Student: The target is thioredoxin from Chlamydiota: MSEFIKEILEDDFDKETRQGTMLIDFFADWCGPCRQLTPILEEVAKEVKEVNFIKINIDAAQTVAARLEITSIPTLVLLKDGKEVDRVVGLIEADDLKTFLAKA

The starting binder is a nanobody: QVQLVESGGGLVQAGGSLRLSCAASRSTVRIYRMGWYRQAPGKQRELVADITSGGSTNYADSVKGRFTIARDNAKNTAYLQMNSLKPEDTAVYYCNALAEERSVYELWGQGTQVTVSS

The two are predicted to dock like this:
């Protein structure tokens, strides 16, 4: 269990994402690229402390995934105070992720 | 983004056969692996079968000898032949692909219901 990325459940999604700057990693256990992304997220989370890094398993969160139109993974969604700023689909390198986070 | 177009599901008697098809909508995307996962009510999504662009196949133990996966690389289309169907094969079957455009990702289709009656 990563100390830098909090896994949340579907029932807690709205509460956990209502305020602040959130980066949400939508993943599934069967997703190879998702596993490759995890260490990149952990590295960036140690450096970018103003962003809250969370993840949610789409197999256990089908209503939230449908609401946000998640049809491919990994998908990273950047929220500011509950509103989507932007999103990225697929594996991303640490420098590009930092650039992406700066949009919030 | 690539779309997966699925067909072939339905209702069938135990012992019967069905053939699922899944085609990727864009030729500019590399599709490294195609296959199917299934999800029965109250269960987690599980792998059924997949096939790489090189032709290597993988099957869940529960379907070995009954299901055959094949792929037409020129059409970016996979086919799942399901023989000797059992009531426990009843599930929504999701086409899945490992794709690359700028980055590597996995995607899935909307799902196809397969119902096997006893």
């Amino acid at each position: 269990m990563s100390e830098f990325i909090k896994e949340i459940l579907e029932d807690d999604f709205d509460k956990e994402t209502r305020q602040g700057t959130m980066l949400i990693d939508f993943f599934a256990d069967w997703c190879g690229p998702c596993r490759q992304l995890t260490p990149i997220l952990e590295e960036v989370a140690k450096e970018v402390k103003e962003v809250n890094f969370i993840k949610i398993n789409i197999d256990a969160a089908q209503t939230v995934a449908a609401r946000l139109e998640i049809t491919s993974i990994p998908t990273l969604v950047l929220l500011k105070d509950g509103k989507e700023v932007d999103r990225v689909v697929g594996l991303i390198e640490a420098d590009d992720l930092k650039t992406f986070l700066a949009k919030a | 983004q690539v779309q997966l177009v699925e067909s072939g599901g339905g209702l069938v008697q135990a012992g019967g056969s069905l053939r699922l098809s899944c085609a990727a909508s864009r030729s500019t995307v590399r599709i490294y692996r195609m296959g199917w996962y299934r999800q029965a009510p109250g269960k987690q999504r599980e792998l059924v079968a997949d096939i790489t662009s090189g032709g290597s196949t993988n099957y869940a133990d529960s379907v070995k000898g009954r299901f055959t996966i094949a792929r037409d690389n020129a059409k970016n289309t996979a086919y799942l032949q399901m023989n000797s169907l059992k009531p426990e094969d009843t599930a929504v079957y999701y086409c899945n692909a490992l794709a690359e455009e700028r980055s590597v990702y996995e995607l899935w289709g909307q799902g196809t219901q397969v119902t096997v009656s006893s």

How does it sit?

Tutor: Nothing here has been made or tested, so all structures and binding effects are predictions. Numbering runs sequentially along each chain. The binder's CDR3 loop lies across target loops, with backbone hydrogen bonds from its V104 and E106 to target L91 and I73. Framework W108 bonds likewise to target T71 and nestles among W30, I58 and I70 through I73. Binder Y37 also touches target W30, and binder R45 forms a salt bridge with target D59. This is our first baseline.

Student: Take Y to M at position 105 and L to K at position 107. Both old residues touch target S72, and the tyrosine also meets V89. What happens to recognition?

Tutor: Predicted recognition suffers, and the mutant cannot be placed reliably. Losing the ring or adding a charge could be responsible.

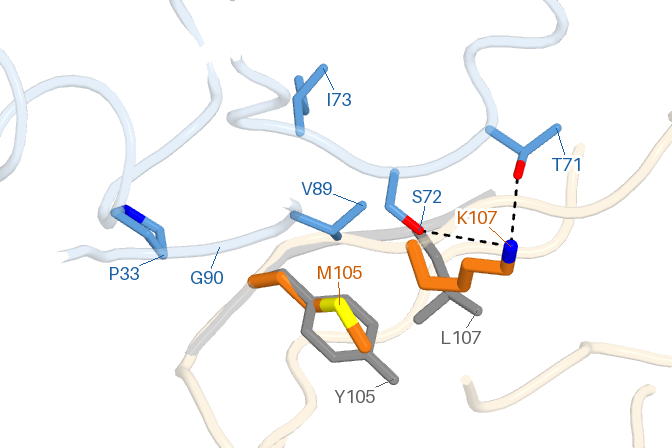
Y to M at position 105 and L to K at position 107 near target S72 and V89, with old side chains gray, new ones orange and target residues blue. Throughout, dashed lines are the polar contacts of just the one model drawn; the text follows the consensus of the predictions, so the two can differ.

Student: Consider L to I at position 98, S to D at position 103 and V to I at position 104. The leucine touches target P33, while the serine and valine bond to the backbone of target V89 and L91. Where does this mutant stand?

Tutor: Behind the baseline, as modelled, with uncertain contacts. Aspartate cannot donate a hydrogen bond as serine does, which may contribute.

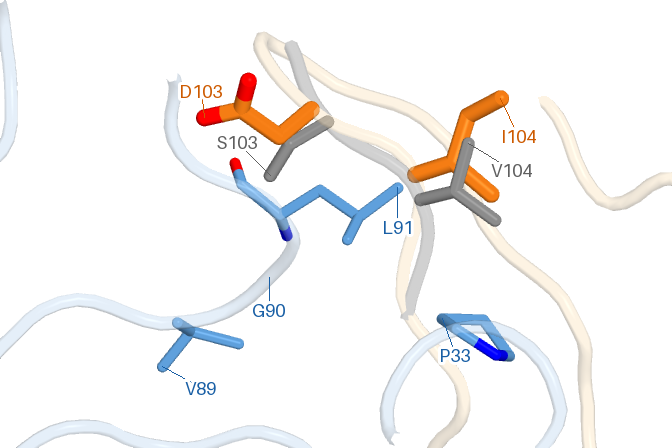
S to D at position 103 and V to I at position 104, with target P33, V89 and L91.

Student: Is S to M at position 103 with L to H at position 107 an improvement? Besides its bond, the serine touches target G90 and L91; the leucine meets S72.

Tutor: No, a predicted step backward, without a dependable placement. Losing the hydroxyl is again a possible cause.

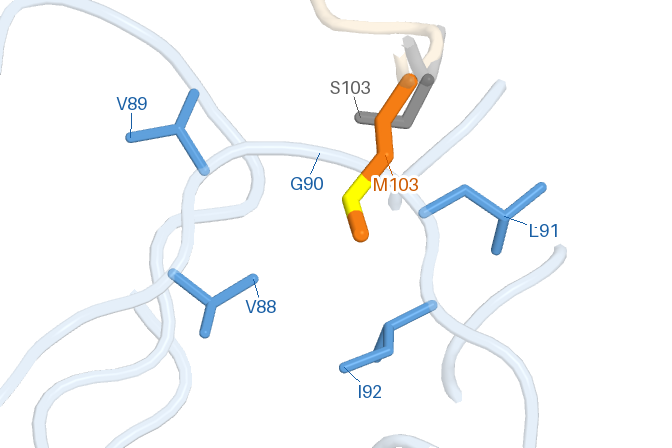
S to M at position 103 beside target V88 through I92.

Student: At those same contacts, do S to W at position 103 and L to I at position 107 enhance affinity?

Tutor: No, expected affinity is diminished, and the arrangement is unclear. Tryptophan may be too bulky so near the target backbone.

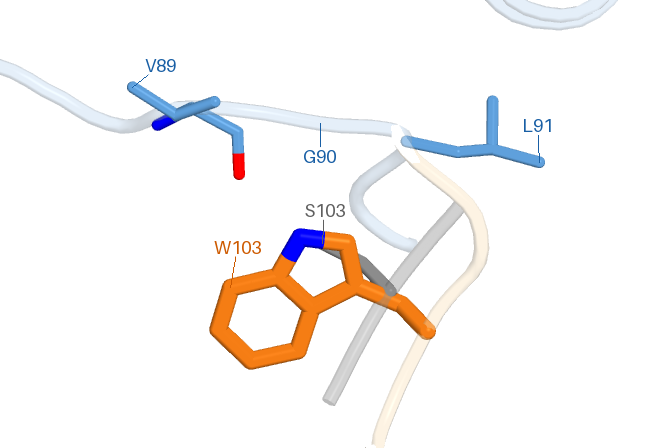
S to W at position 103, overlaid on the baseline pose by target V89, G90 and L91.

Student: How does recognition respond to S to T at position 103 and L to V at position 107, again facing target V89 through L91 and S72?

Tutor: It is predicted to improve, making this the baseline. Binder T103 keeps serine's bond and contacts, V107 only grazes target T71 and S72, and binder Q1 gains contact with target V89. Threonine may stiffen the loop while preserving the hydroxyl, though either edit could be helping.

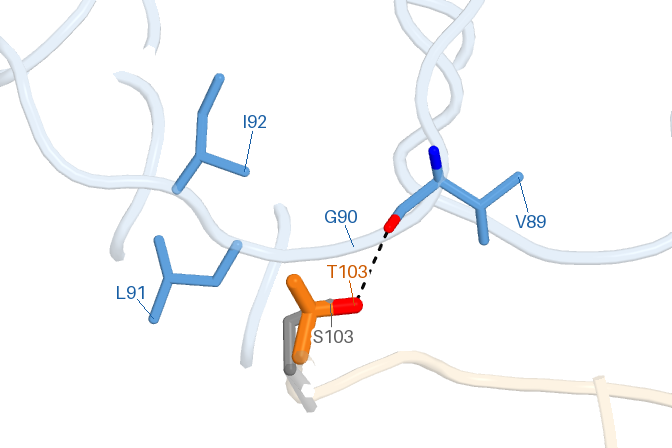
S to T at position 103 beside target V89 through I92.

Student: Where do M to L at position 34, E to D at position 101 and V to L at position 104 leave us? Only the valine has steady contacts, touching target P33 and bonding to L91.

Tutor: Ahead in predicted binding, so all three carry forward. Binder L104 keeps those contacts, while L34 and D101 make no lasting ones. Leucine might cover the proline better, but the contacts don't explain the gain.

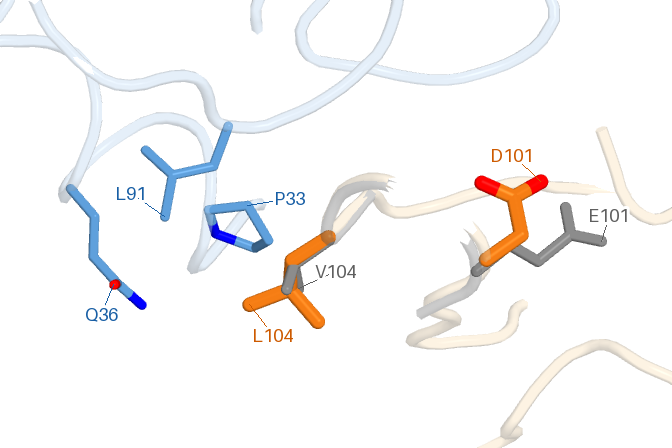
V to L at position 104 and E to D at position 101, with target P33, Q36 and L91.

Student: Now Y to F at position 105, E to N at position 106 and V to L at position 107. The glutamate lies against target W30, C31 and P33; its neighbours touch S72, and the tyrosine V89 too. An improvement?

Tutor: No, a large step backward in the prediction, with no trustworthy pose. Asparagine may be too short to span the surface glutamate covers.

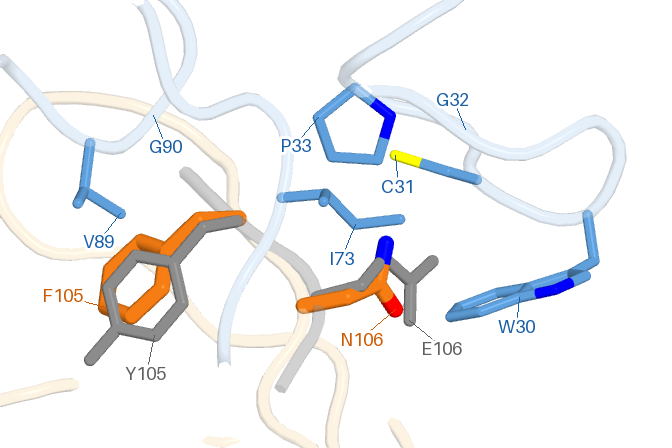
E to N at position 106 and Y to F at position 105, overlaid on the baseline pose near target W30, P33 and V89.

Student: Is affinity enhanced by L to N at position 104 and Y to I at position 105? The leucine meets target P33 and L91, the tyrosine S72 and V89.

Tutor: No, computed affinity is greatly diminished, and the contacts are unresolved. A polar amide and a smaller, branched side chain probably cover these nonpolar patches poorly.

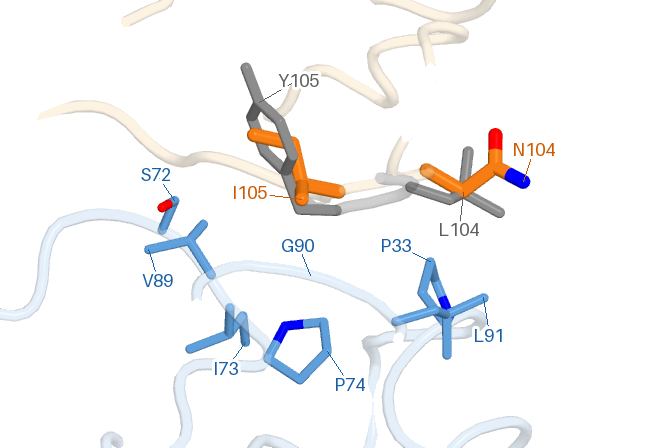
L to N at position 104 and Y to I at position 105, with target P33, S72, V89 and L91.

Student: What do L to M at position 98 and E to D at position 106 do to recognition? Both old residues touch target P33, and the glutamate also W30 and C31.

Tutor: It is predicted to suffer badly, with no reliable placement. Aspartate keeps the charge but is a carbon shorter, suggesting that reach matters, although methionine may share the blame.

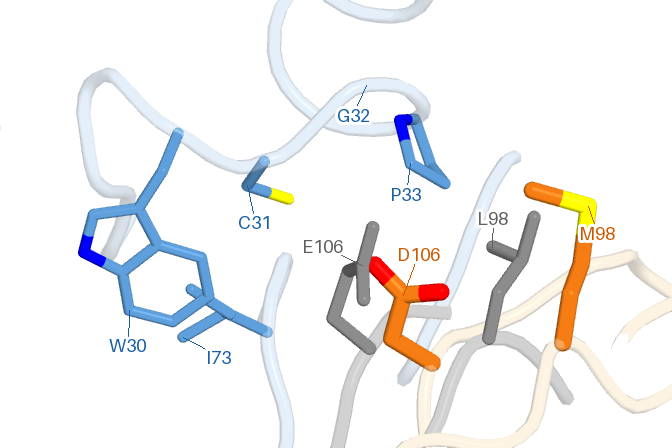
E to D at position 106 and L to M at position 98, near target W30 through P33.

Student: Take V to S at position 29 and R to K at position 33, both in the binder's CDR1 and without steady target contact. Where does that mutant stand?

Tutor: Ahead, as modelled, and it becomes the baseline. Neither new residue engages the target. Binder E106 regains a hydrogen bond to target G32's backbone that the starting design has, while binder Q1 leaves target V89. Any benefit is presumably indirect.

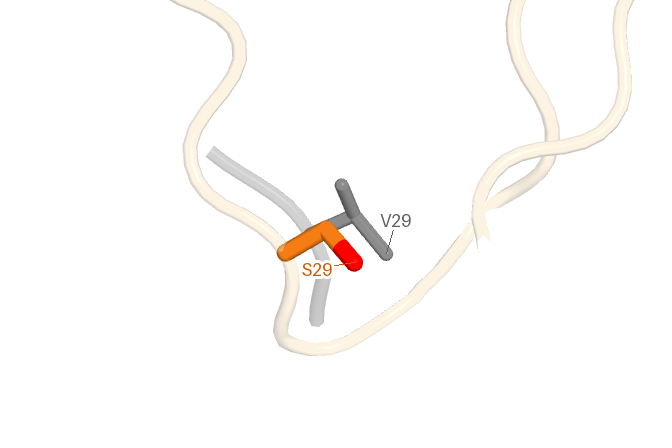
V to S at position 29, with no target residue close enough to draw.

Student: Would L to V at position 104, Y to F at position 105 and E to N at position 106 be an improvement? The old residues meet target P33 and L91, V89, and W30 through P33 plus I73, respectively.

Tutor: No, a big predicted step backward, with the pose in doubt. Valine serves at 104 in earlier baselines, so suspicion falls more on the other two edits.

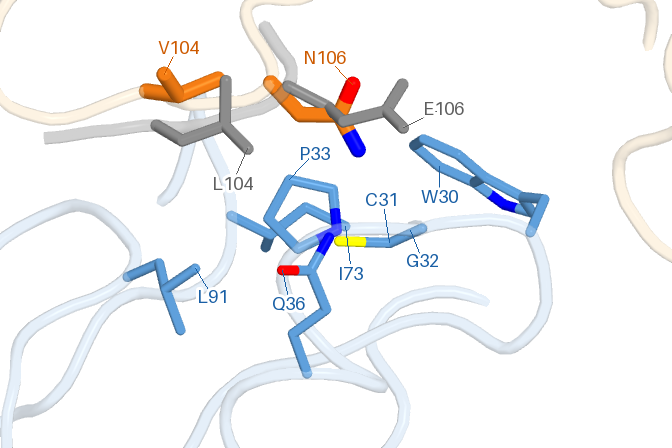
L to V at position 104 and E to N at position 106, overlaid on the baseline pose by target W30, P33 and L91.

Student: Does K to P at position 33 with L to V at position 104 enhance affinity? The lysine has no steady contact; the leucine touches the target's P33 and bonds to L91.

Tutor: No, expected affinity drops sharply. Binder V104 keeps the bond but loses target P33. Binder R45 and T103 lose contact with target W30 and L91, although binder Q1 gains a bond to target T71 and Y105 reaches target S72. Proline, which restricts the backbone, may distort CDR1 and shift the interface.

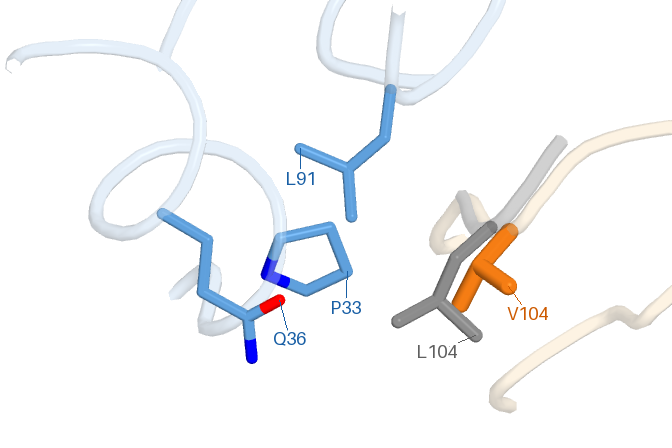
L to V at position 104, with target P33, Q36 and L91.

Student: How about recognition with Y to F at position 105, E to D at position 106 and V to L at position 107? These currently touch target V89, W30 through P33, and S72.

Tutor: Modelled recognition suffers greatly, and no arrangement is convincing. Shortening the glutamate is again a plausible cause, though not isolated.

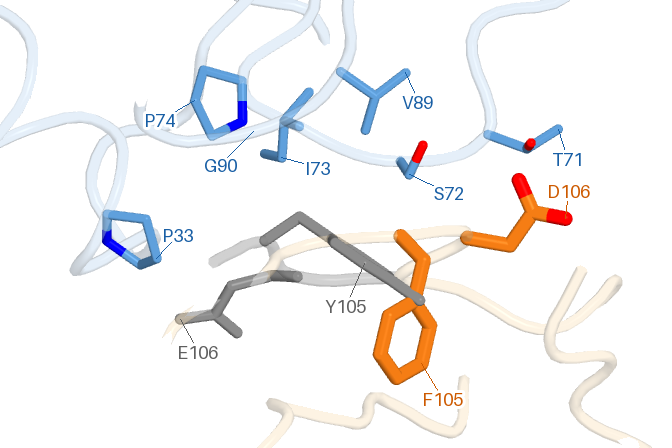
E to D at position 106 and Y to F at position 105, overlaid on the baseline pose near target P33, I73 and V89.

Student: Where does L to I at position 98 with V to T at position 107 stand? The leucine rests on target P33, the valine on S72.

Tutor: Behind the baseline in the prediction. Binder T107 still touches target S72 and adds hydrogen bonds to it and to T71's backbone, but binder I98 loses target P33. New bonds must compete with water and may not repay the lost nonpolar contact.

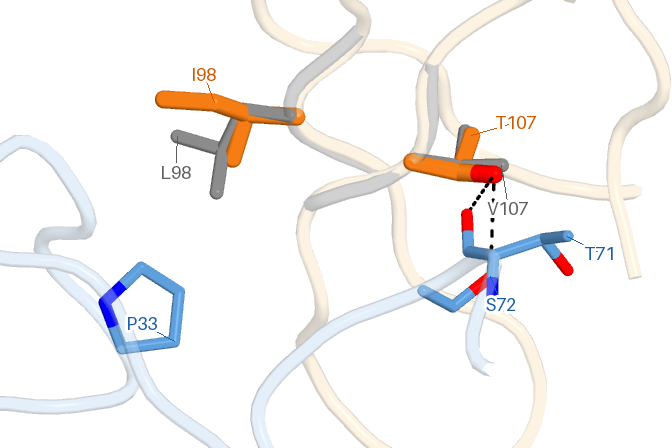
V to T at position 107 and L to I at position 98, with target P33, T71 and S72.

Student: Is N to Y at position 96 with L to S at position 104 an improvement? The asparagine just brushes target W30; the leucine meets P33 and L91.

Tutor: No, it is computed to be far worse. Binder Y96 finds no steady contact, while S104 retains both partners. Serine offers less nonpolar surface and tyrosine might crowd the loop, but the contacts alone explain little.

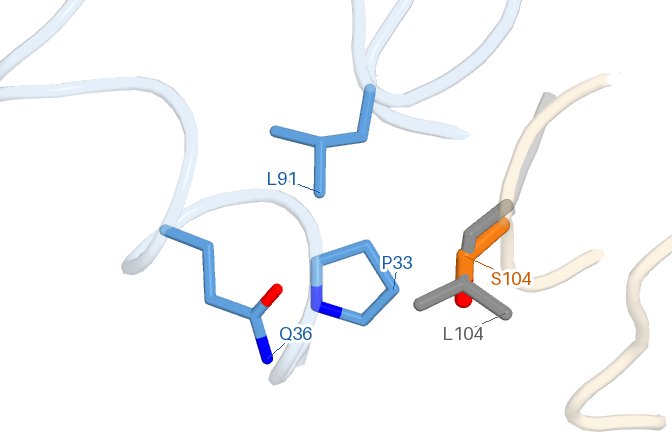
L to S at position 104 near target P33, Q36 and L91.

Student: Do L to Y at position 98 and E to L at position 106 enhance affinity? Both old residues touch target P33, and the glutamate also bonds to G32's backbone.

Tutor: No, predicted affinity is much diminished, and the placement is uncertain. Leucine's side chain cannot make that bond, and tyrosine may be too large.

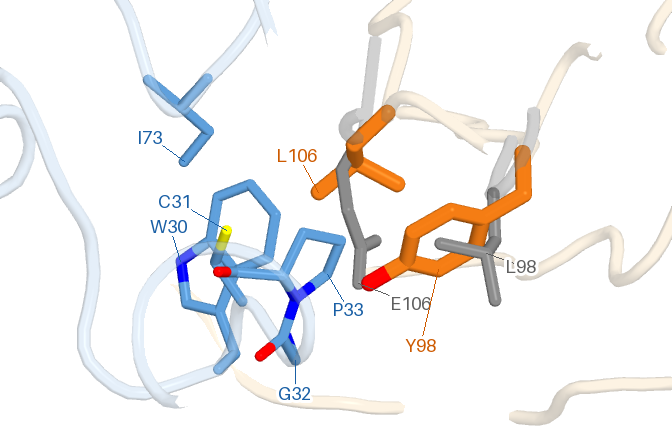
E to L at position 106 and L to Y at position 98, overlaid on the baseline pose beside target W30 through P33.

Student: How do Y to V at position 105 and E to D at position 106 affect recognition? The old residues cover target V89 and W30 through P33.

Tutor: It is expected to suffer heavily, with no credible pose to inspect. Both shorter side chains may fail to reach their partners.

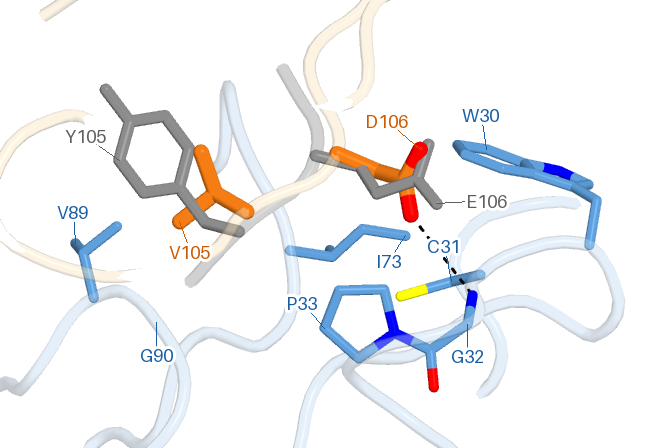
E to D at position 106 and Y to V at position 105, with target W30, P33 and V89.

Student: Which design is best overall?

Tutor: The current baseline, predicted to bind far better than the start: QVQLVESGGGLVQAGGSLRLSCAASRSTSRIYKLGWYRQAPGKQRELVADITSGGSTNYADSVKGRFTIARDNAKNTAYLQMNSLKPEDTAVYYCNALAEDRTLYEVWGQGTQVTVSS

It carries S29, K33, L34, D101, T103, L104 and V107.

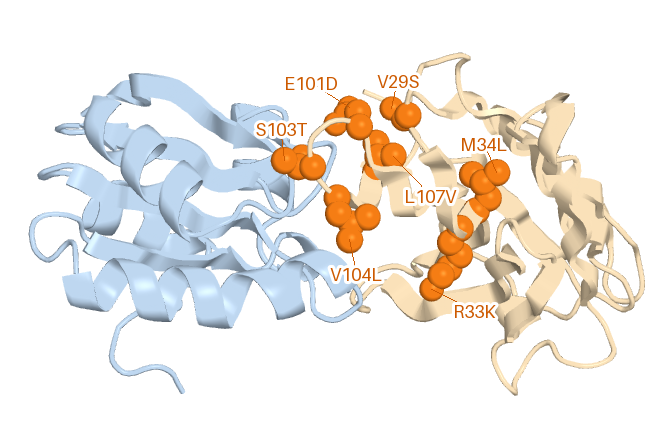
The final complex, with the target pale blue, the binder pale orange and side chains that differ from the start as orange spheres.

Student: What does this target want from a binder?

Tutor: The predictions favor backbone pairing with target T71, I73 and L91, together with cover for W30 and P33. In the binder, that means a small hydroxyl residue at 103, leucine at 98 and 104, tyrosine at 105, glutamate at 106 and a compact nonpolar residue at 107. Framework W108, Y37 and R45 support the interface, as does a bond from Q39 to target Q62, though none is varied.

The predictions disfavor bulk or charge at binder position 103, small polar residues at 104, proline at 33 and replacements at 98 or 105. Since edits always come in groups, each preference is an inference. The most consistent is to keep E106: every mutant that replaces it is predicted to bind far worse, even when the charge is preserved.